# Reshaping an antibody Fv against a Jannaschia AHSA1-like domain

The target is an Activator of Hsp90 ATPase homologue 1/2-like C-terminal domain-containing protein from the bacterium Jannaschia. The family takes its name from Aha1, a co-chaperone that stimulates the ATPase of Hsp90.

Target sequence: MMQVFTVRRSRRFAQRPSRVFDAWLDPALRAQFETPEGSGMSHVTLATQEGESGEILIAPGDTEVGRMFDTIRILQPGRLAVVHGWGVFGGNPAMTMQNVFDVTPDGDGCTFTGTSQMVVLGEQPTEADVARGWDDMLDRFAGVLERTSQED

The binder is an antibody Fv, a VH paired with a VL. Residues are numbered sequentially along each chain.

Starting design: VH: QVQLVESGGGVVQPGRSLRLSCAASGFTLKKENMHWVRQAPGKGLEWVAVMESYYGDTDYVDSVKGRFTISRDNSKNTLYLQMNRLRAEDTAVYYCARNYGVVNAGHIYLYLGGMDVWGQGTTVTVSS VL: DIQMTQSPSSLSASVGDRVTITCRASQGSIYFAGWYQQKPGKAPKRLIYAKSNLASGVPSRFSGSGSGTEFTLTISSVQPEDFVTYYCLQDTSIPPTFGGGTKVEIK

Co-folded model of the target and the binder:
């Protein structure tokens, strides 16, 4: 079975566009919303610059199930990031994706939009699983933004 | 405590209907994949139906398609199985079970944990 | 649909024996498979998920392994409470499918 889908999620934030974009890519913050403790994923390598590649281990309960790899293809500070990725389950190709993160002004704050265009070889994740993953990640990200804003 | 409690089983004649309930506590039911699994007397486990998290897509084992309907009421945190046109071969203990997302990180959610929480079951007997 | 062939259907063992139960999938690469224990009159209990991950609260004498289409549950030293029925489950593909079960009996 093969799946091809696009998931697009937007969230309004009260913070300025540059603040939100910088926090999204901040290596000091990414583990808190992207790979929090107990999530089943952890960063092996974090990409922070255009052209850099990262790696994520998928290992719930300390047993490796898969890995994901990504490369930042476009980085326009304060506005746009385009990341190409792929993943494996058990060493076999499992998925490829393009992830687009953009931030636009929206009143006194901004709208963050995340878009995943995916090819999935198999039945997981589904479009619904990816939509849920985005919504849950954005919820965690909102919490990170709230905490770091109070510390300013 | 995470808990599932089934109810609504009983003895009915063939062709009749029953509605099973599965009350969930300790977690939000719509956030997980929820299953009905049955076990005929002296037999193994048979998957019956799923309600997928979030979008609520449903699927059924072929033998019950068109007769059974899985549904949920999010305000009551309760899963249902409406069983119509019951047959003798539907006689079983019916369990509801949760498939918890074991990987919930980044934009990816994976249901690789199998069925981590089960109710104690409710018995349906279909006989003349 | 993926069929799960579980073997043996029953076995006899003494306390302290090593017990091995096997499941084979009819096709495909199965990444997400688990093992369940069921005592008479009780609901199943998850032992192993994703091939080899031990569920919380499950004794370390239980272990899982597998590759491709073949999966194994091992009990390294069977205890009196382990003489019950075991099932495998694949949930890589819809519909999820259980093996036929293995009853472990005291010799």

The site combines a helix, loops and strands. The target's helix from Glu127 to Arg140 offers both charge (Asp129, Arg132, Asp135, Asp136) and small or greasy surface (Ala128, Ala131, Trp134). Beside it, Met41, Ile58, Val65, Met68 and Phe89 form a largely hydrophobic floor, edged by loops at 60–64 and 122–126. In the starting model, the long CDR-H3 of VH covers much of this floor, CDR-H2 leans on the helix, and VL reaches the loops.

The structures and the binding effects described here are all computed; none has been measured.

Each mutant is built on the best design so far and compared with it.

## 1. VH Y55F/Y111R

The first mutant changes Tyr55 in CDR-H2 and Tyr111 in CDR-H3. With Y55F/Y111R, the predicted association of this binder with the target seems to improve, and the mutant becomes the best design so far.

Tyr55 hydrogen-bonds to the target's Arg9 and packs on Ala128 and Ala131. Phe55 gives up that bond and packs on Glu127 and Ala128. Tyr111 lies against Asp129 and hydrogen-bonds to Arg132, whereas Arg111 forms a salt bridge with Asp129 and keeps the backbone hydrogen bond to Gln124. Pairing opposite charges at Asp129 probably helps, though the two changes are not separated.

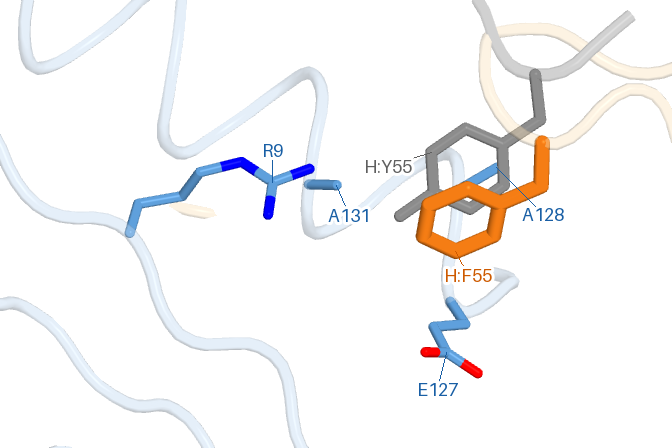
VH Y55F close-up, with the old side chain in gray, the new one in orange and the target's Arg9, Glu127, Ala128 and Ala131 in blue. Dashes in these pictures mark polar contacts in a single prediction; the text follows the consensus of the predictions, so the two can differ.

## 2. VH F55L/R111F

This mutant revisits the same two positions, with leucine at 55 and phenylalanine at 111. In the event of F55L/R111F, predicted affinity for the target will probably decrease, and by a large margin. The best design so far stays as it is.

Before the changes, Phe55 packs on the target's Glu127 and Ala128, and Arg111 pairs with Asp129. Afterwards neither new side chain is placed reliably enough for its contacts to be read. One likely factor is that phenylalanine has no charge to offer Asp129.

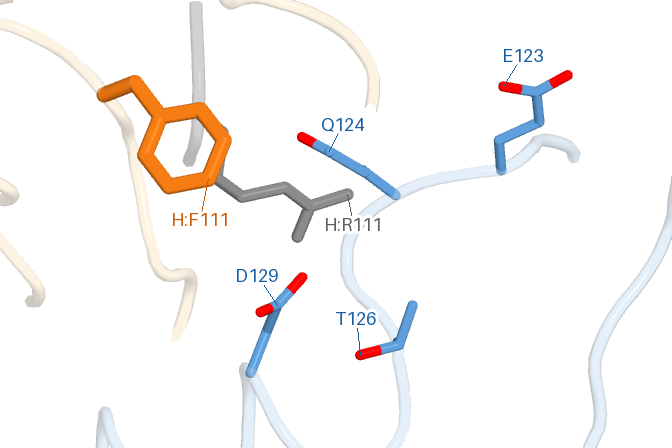
VH R111F close-up with the target's Glu123, Gln124, Thr126 and Asp129.

## 3. VH V102Y, VL F32P

Here Val102 in CDR-H3 becomes tyrosine and Phe32 in CDR-L1 becomes proline. Bottom line on V102Y/F32P: poorer predicted binding, so the mutant is set aside.

Val102 packs on the target's Pro60; Tyr102 shifts to Ser39. VL Phe32 packs on Phe89, a contact Pro32 does not keep. Nearby, VH Asn104 loses its hydrogen bonds to Ser39 and Asp136. New hydrogen bonds from VH Tyr54 to Asp135 and from VH His107 to Asn99 and Ser116 do not make up the difference. Losing an aromatic ring opposite Phe89 may be part of the cost.

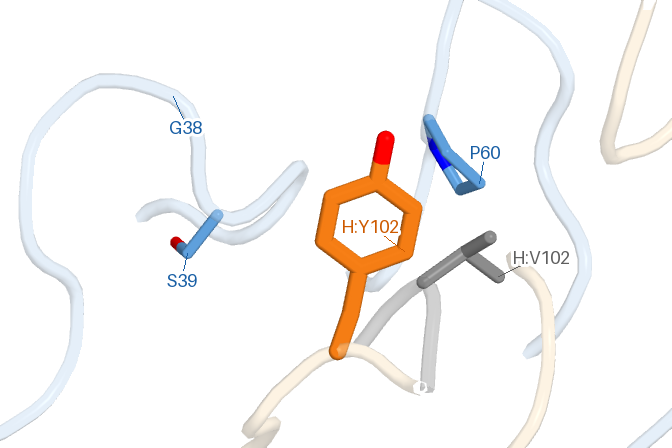
VH V102Y close-up with the target's Gly38, Ser39 and Pro60.

## 4. VH Y109R/R111N

Two neighbouring CDR-H3 positions change together: Tyr109 to arginine and Arg111 to asparagine. Following Y109R/R111N, the complex with the target is predicted to be about equally stable. With no gain, the mutant is not carried forward.

Arg109 still packs on the target's Asp129 and Arg132, but brings its positive charge close to that of Arg132. Asn111 exchanges the salt bridge with Asp129 for a hydrogen bond and keeps the backbone bond to Gln124. Asparagine's polarity may be enough to hold on to Asp129 here.

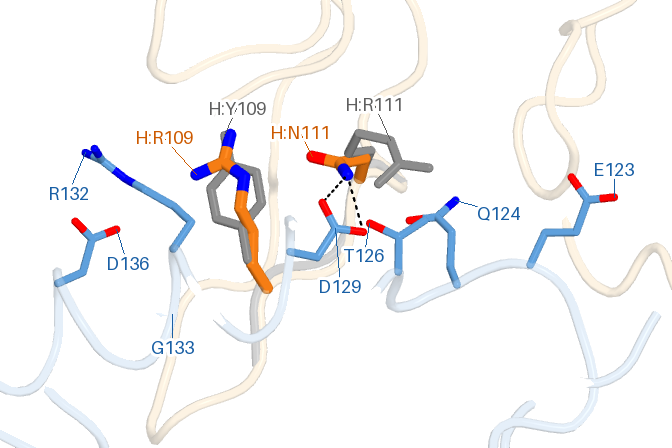
VH Y109R and R111N close-up with the target's Glu123, Gln124, Thr126, Asp129, Arg132, Gly133 and Asp136.

## 5. VH R111Y, VL Y31R

This mutant puts tyrosine back at VH 111 and changes Tyr31 in CDR-L1 to arginine. With R111Y/Y31R, the modelled association of this binder with the target seems to deteriorate badly. The best design so far is unchanged.

Arg111 starts with its salt bridge to the target's Asp129, while VL Tyr31 packs on Phe89 and Gly90 and hydrogen-bonds to Asn92. Neither replacement settles into a trustworthy position, so the new contacts cannot be compared. A plausible reason is that the swap removes a charge beside Asp129 and places one beside aromatic Phe89.

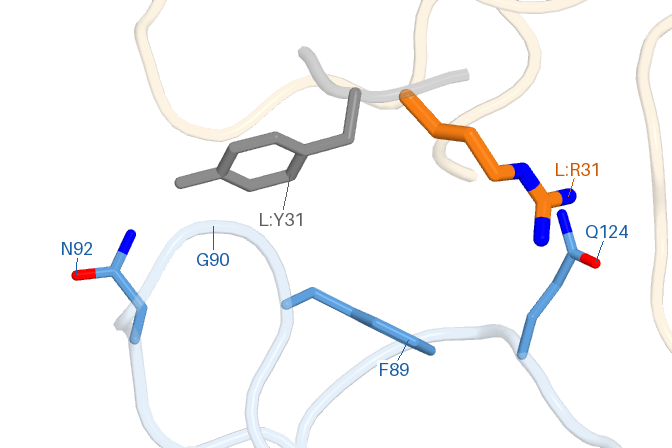
VL Y31R close-up, with the mutant laid onto the earlier design's pose, near the target's Phe89, Gly90, Asn92 and Gln124.

## 6. VH Y54F/H107G

Tyr54 in CDR-H2 loses its hydroxyl, and His107 in CDR-H3 is cut back to glycine. In the event of Y54F/H107G, predicted affinity for the target will probably increase, and this mutant becomes the best design so far.

Phe54 packs on the target's Arg132 just as Tyr54 does. His107 packs on Val130 and Trp134, while Gly107 only grazes that part of the helix. Ile108 gains packing on Pro125, but VH Leu110 and VL Asp91 each lose a contact with Gln124. These contacts do not explain the gain, nor show which change matters.

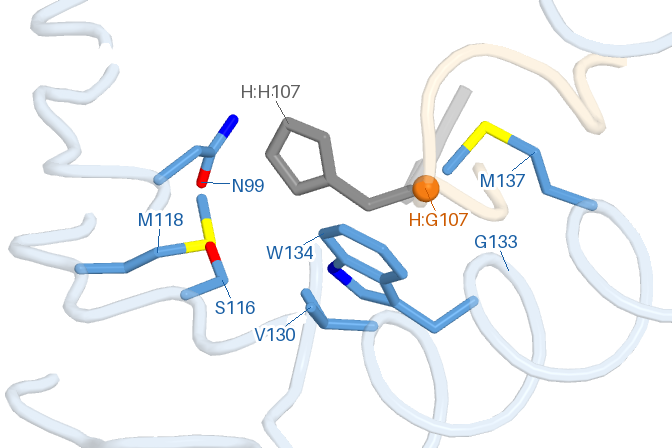
VH H107G close-up with the target's Asn99, Ser116, Met118, Val130, Gly133, Trp134 and Met137.

## 7. VL Y49M/S93G

Both changes are in VL: framework Tyr49 to methionine and CDR-L3 Ser93 to glycine. Bottom line on Y49M/S93G: much poorer predicted binding, and the mutant is dropped.

Tyr49 makes only light contact with the target's Pro60 and Gly61, and Met49 makes none that lasts. Residue 93 touches Glu123 faintly before and after. VH Val102 also stops packing on Pro60. Such small losses do not account for so large a fall.

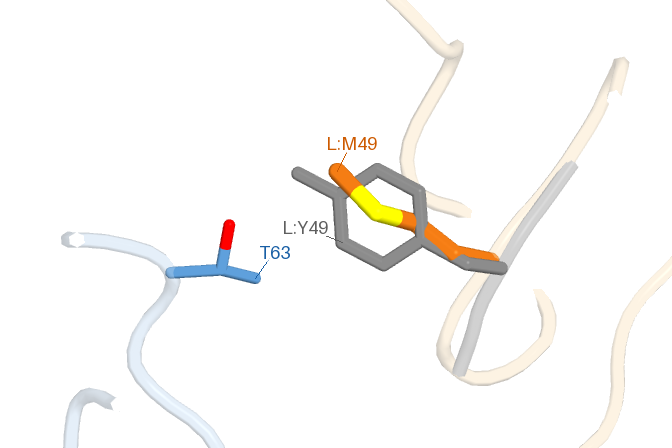
VL Y49M close-up, with the old binder laid onto the new pose, near the target's Thr63.

## 8. VH G106P, VL F32Y

Gly106 in CDR-H3 becomes proline, and VL Phe32 becomes tyrosine. Following G106P/F32Y, the complex with the target is predicted to be far less stable. The best design so far stands.

Gly106 forms a backbone-to-backbone hydrogen bond with the target's Glu34. Pro106 loses it and packs on Ile56 instead. The matching bond between Asn104 and Ser39 disappears too, as does Ile108's packing on Pro125. Tyr32 merely skims Val65 and Phe89, where Phe32 packs on Phe89. Proline's backbone is less able to hydrogen-bond than glycine's, which probably contributes.

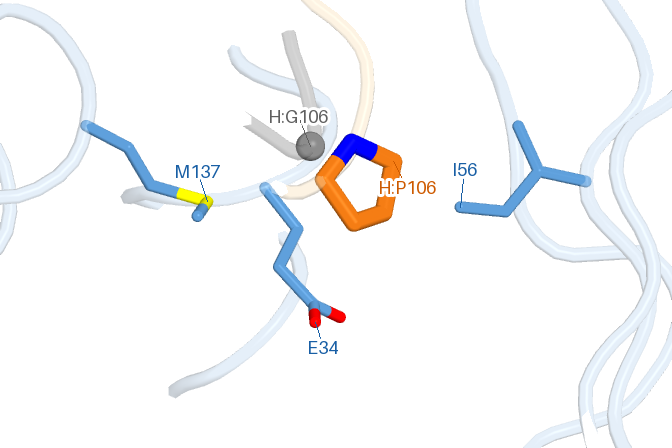
VH G106P close-up with the target's Glu34, Ile56 and Met137.

## 9. VH N104Q/L112F

Two CDR-H3 side chains grow: Asn104 to glutamine and Leu112 to phenylalanine. With N104Q/L112F, the predicted association of this binder with the target seems to deteriorate, and the mutant is not kept.

Asn104 hydrogen-bonds to the target's Ser39 through its backbone and also bonds to and packs on Asp136. Gln104 loses all of this and packs on Met41. Phe112 gains packing on Pro60, where Leu112 has only faint contacts with Val65 and Gln124. The longer side chain at 104 may simply fit less well, since the gain at 112 does not rescue the mutant.

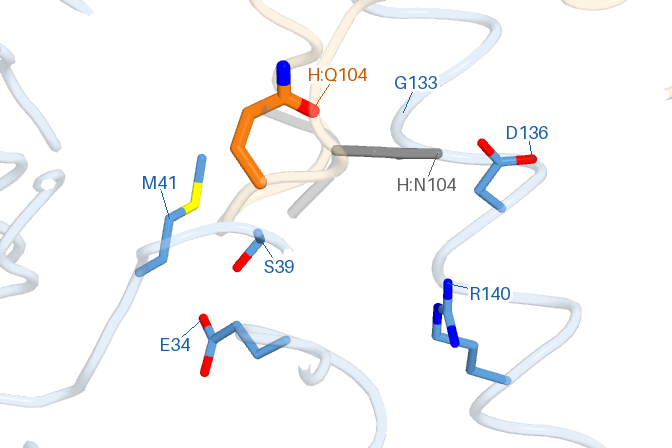
VH N104Q close-up with the target's Glu34, Ser39, Met41, Gly133, Asp136 and Arg140.

## 10. VH I108L/Y109R

Ile108 becomes leucine, and arginine returns at position 109. In the event of I108L/Y109R, expected affinity for the target will probably decrease. The best design so far remains in place.

Leu108 keeps its packing on the target's Met41 and Met68 but trades Pro125 for Met118. Arg109 still lies on Asp129 and Arg132, without Tyr109's hydrogen bond to Arg132. Like charges at 109 and Arg132 could hurt, yet Y109R alongside R111N costs nothing clear, so that cannot be the whole story.

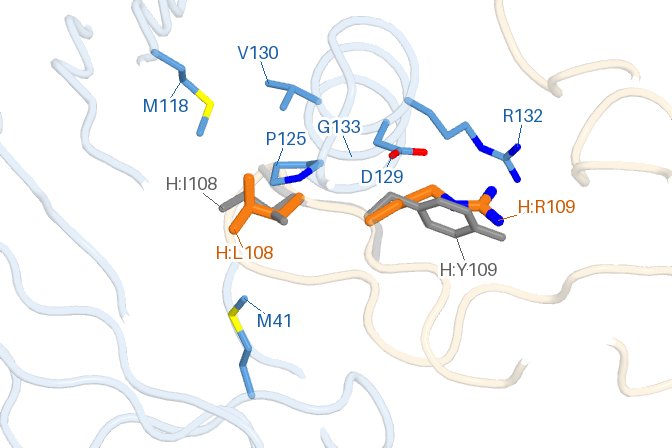
VH I108L and Y109R close-up with the target's Met41, Met118, Pro125, Asp129, Val130, Arg132 and Gly133.

## 11. VL I30S/T92Y

In VL, Ile30 of CDR-L1 becomes serine and Thr92 of CDR-L3 becomes tyrosine. Bottom line on I30S/T92Y: improved predicted binding, and a new best design so far.

Residue 30 has no lasting contact with the target in either form. Thr92 only brushes Glu123, whereas Tyr92 packs on Gly122, Glu123 and Gln124, with its side chain hydrogen-bonding to the backbone of Glu123 and its own backbone bonding to Gln124. A larger, aromatic side chain that can also hydrogen-bond plausibly suits this loop, though I30S is not tested separately.

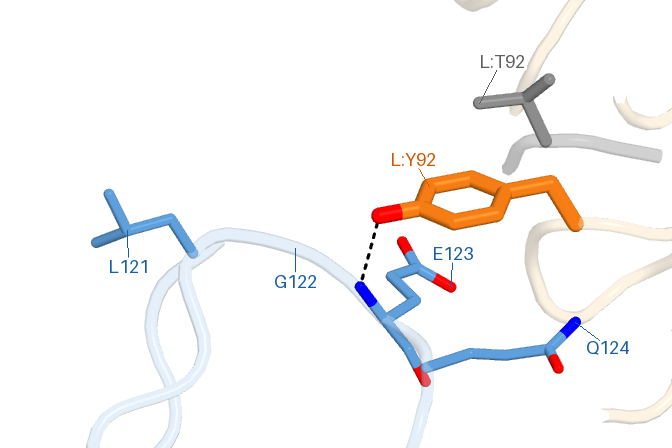
VL T92Y close-up with the target's Leu121, Gly122, Glu123 and Gln124.

## 12. VH F55L, VL Y92H

Leucine is tried again at VH 55, now with histidine at VL 92. Following F55L/Y92H, the complex with the target is predicted to be much less stable, and the mutant is rejected.

Phe55 packs on the target's Glu127 and Ala128; Leu55 holds no steady contact. Tyr92 loses its packing and both hydrogen bonds, leaving His92 in slight contact with Glu123 and Gln124. Smaller side chains probably fill both places less well.

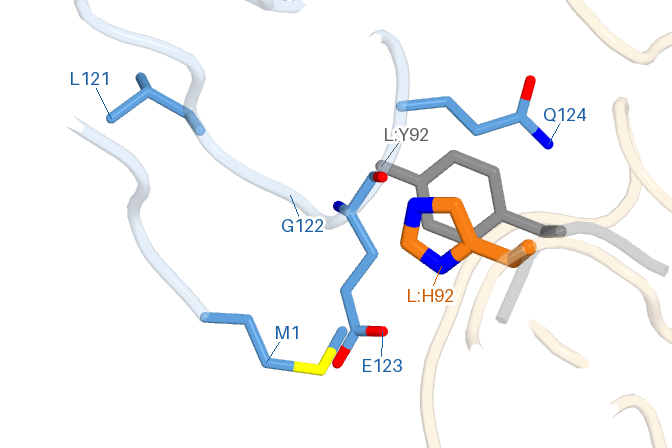
VL Y92H close-up with the target's Met1, Leu121, Gly122, Glu123 and Gln124.

## 13. VH F54L/L112S

Phe54 in CDR-H2 becomes leucine, and Leu112 in CDR-H3 becomes serine. With F54L/L112S, the modelled association of this binder with the target seems to deteriorate, so neither change is kept.

Phe54 packs on the target's Arg9, Ala128, Ala131, Arg132 and Asp135, while Leu54 retains only Ala131 and Arg132. Leu112 packs on Val65, but Ser112 just touches Gln124. Both losses fit a smaller or more polar side chain where hydrophobic bulk is useful.

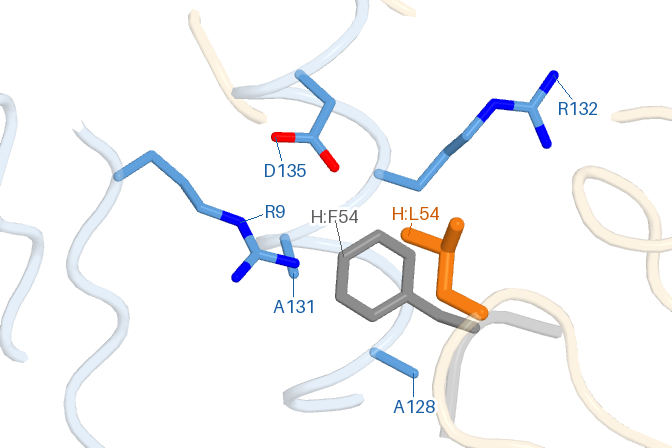
VH F54L close-up with the target's Arg9, Ala128, Ala131, Arg132 and Asp135.

## 14. VH V102P/G106P

Two prolines enter CDR-H3, at positions 102 and 106. In the event of V102P/G106P, predicted affinity for the target will probably decrease sharply. The best design so far is retained.

Val102's packing on the target's Pro60 fades to light contact. Pro106 packs on Glu34, Ile56 and Met137 but again lacks the backbone hydrogen bond to Glu34, and Ile108 comes away from Met41. A new backbone bond between Tyr109 and Asp129 does not compensate. As before, proline's poorer backbone hydrogen bonding is a likely factor.

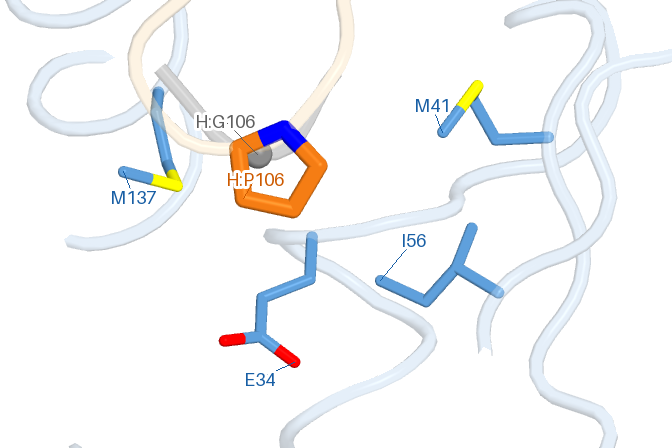
VH G106P close-up with the target's Glu34, Met41, Ile56 and Met137.

## 15. VH A105Y, VL N53L

Ala105 in CDR-H3 becomes tyrosine, and Asn53 in CDR-L2 becomes leucine. Bottom line on A105Y/N53L: far poorer predicted binding, and the mutant is discarded.

Ala105 packs on the target's Met41; Tyr105 moves to Glu34 and Ile56. Gly106 loses its bond to Glu34, and Ile108 leaves Met41. VH Lys31 gains salt bridges with Asp136 and Asp139, without rescuing the mutant. Asn53 hydrogen-bonds to Thr63 and the backbone of Asp62, while Leu53 only packs on Pro60 and Thr63. Tyrosine's size probably disturbs the tight fit around 105.

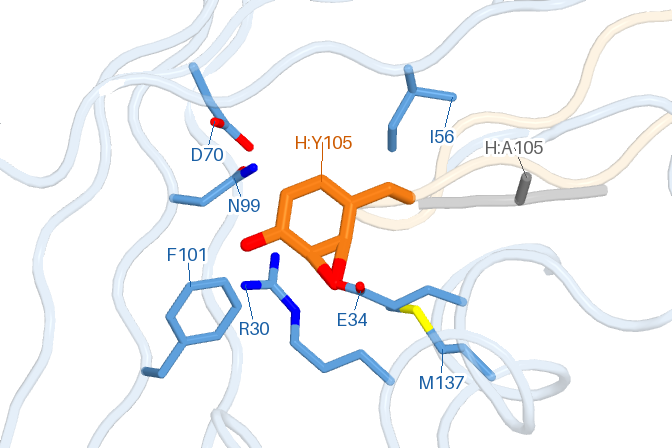
VH A105Y close-up, with the old binder laid onto the new pose, near the target's Arg30, Glu34, Ile56, Asp70, Asn99, Phe101 and Met137.

## The overall best

The mutant carrying I30S/T92Y remains the best. Relative to the start it has Y54F, Y55F, H107G and Y111R in VH, and I30S and T92Y in VL, and its predicted binding is far better.

Final design: VH: QVQLVESGGGVVQPGRSLRLSCAASGFTLKKENMHWVRQAPGKGLEWVAVMESFFGDTDYVDSVKGRFTISRDNSKNTLYLQMNRLRAEDTAVYYCARNYGVVNAGGIYLRLGGMDVWGQGTTVTVSS VL: DIQMTQSPSSLSASVGDRVTITCRASQGSSYFAGWYQQKPGKAPKRLIYAKSNLASGVPSRFSGSGSGTEFTLTISSVQPEDFVTYYCLQDYSIPPTFGGGTKVEIK

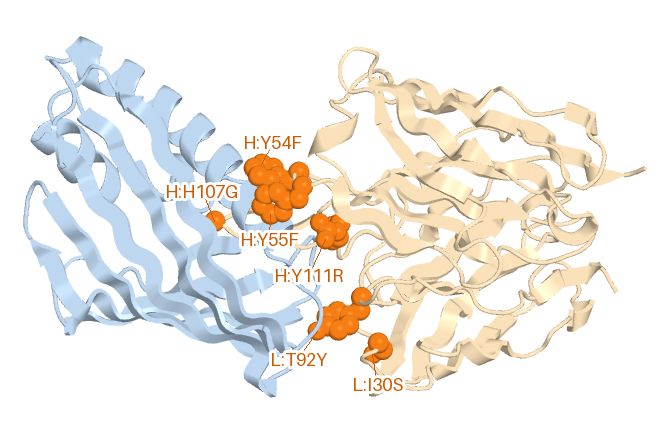
The whole final complex, with the target in pale blue, the binder in pale orange and the side chains that differ from the start as orange spheres.

## What this target wants from a binder

The predictions favor aromatic side chains at VH 54 and 55, against the target's 127–135 helix. Phenylalanine appears in improved mutants at both, and leucine loses contact or cannot be placed with confidence. At VH 111, beside Asp129, arginine looks best and asparagine may serve, while phenylalanine and tyrosine accompany large losses. Tyrosine at VH 109 is a sound default; arginine there gives mixed results.

The middle of CDR-H3 is best left compact. Glycine at 106 preserves the bond to Glu34, and both mutants with proline there fare far worse. Alanine at 105, asparagine at 104 and valine at 102 also look worth keeping, as do the hydrophobic residues at 108 and 112, where every change tried comes with weaker predicted binding.

In VL, position 92 favors tyrosine against the 122–124 loop, position 32 favors phenylalanine facing Phe89, and position 53 probably favors a polar side chain near Asp62 and Thr63. Arginine at 31 is best avoided.

Because every mutant pairs two changes, these preferences are inferences about positions, not isolated effects.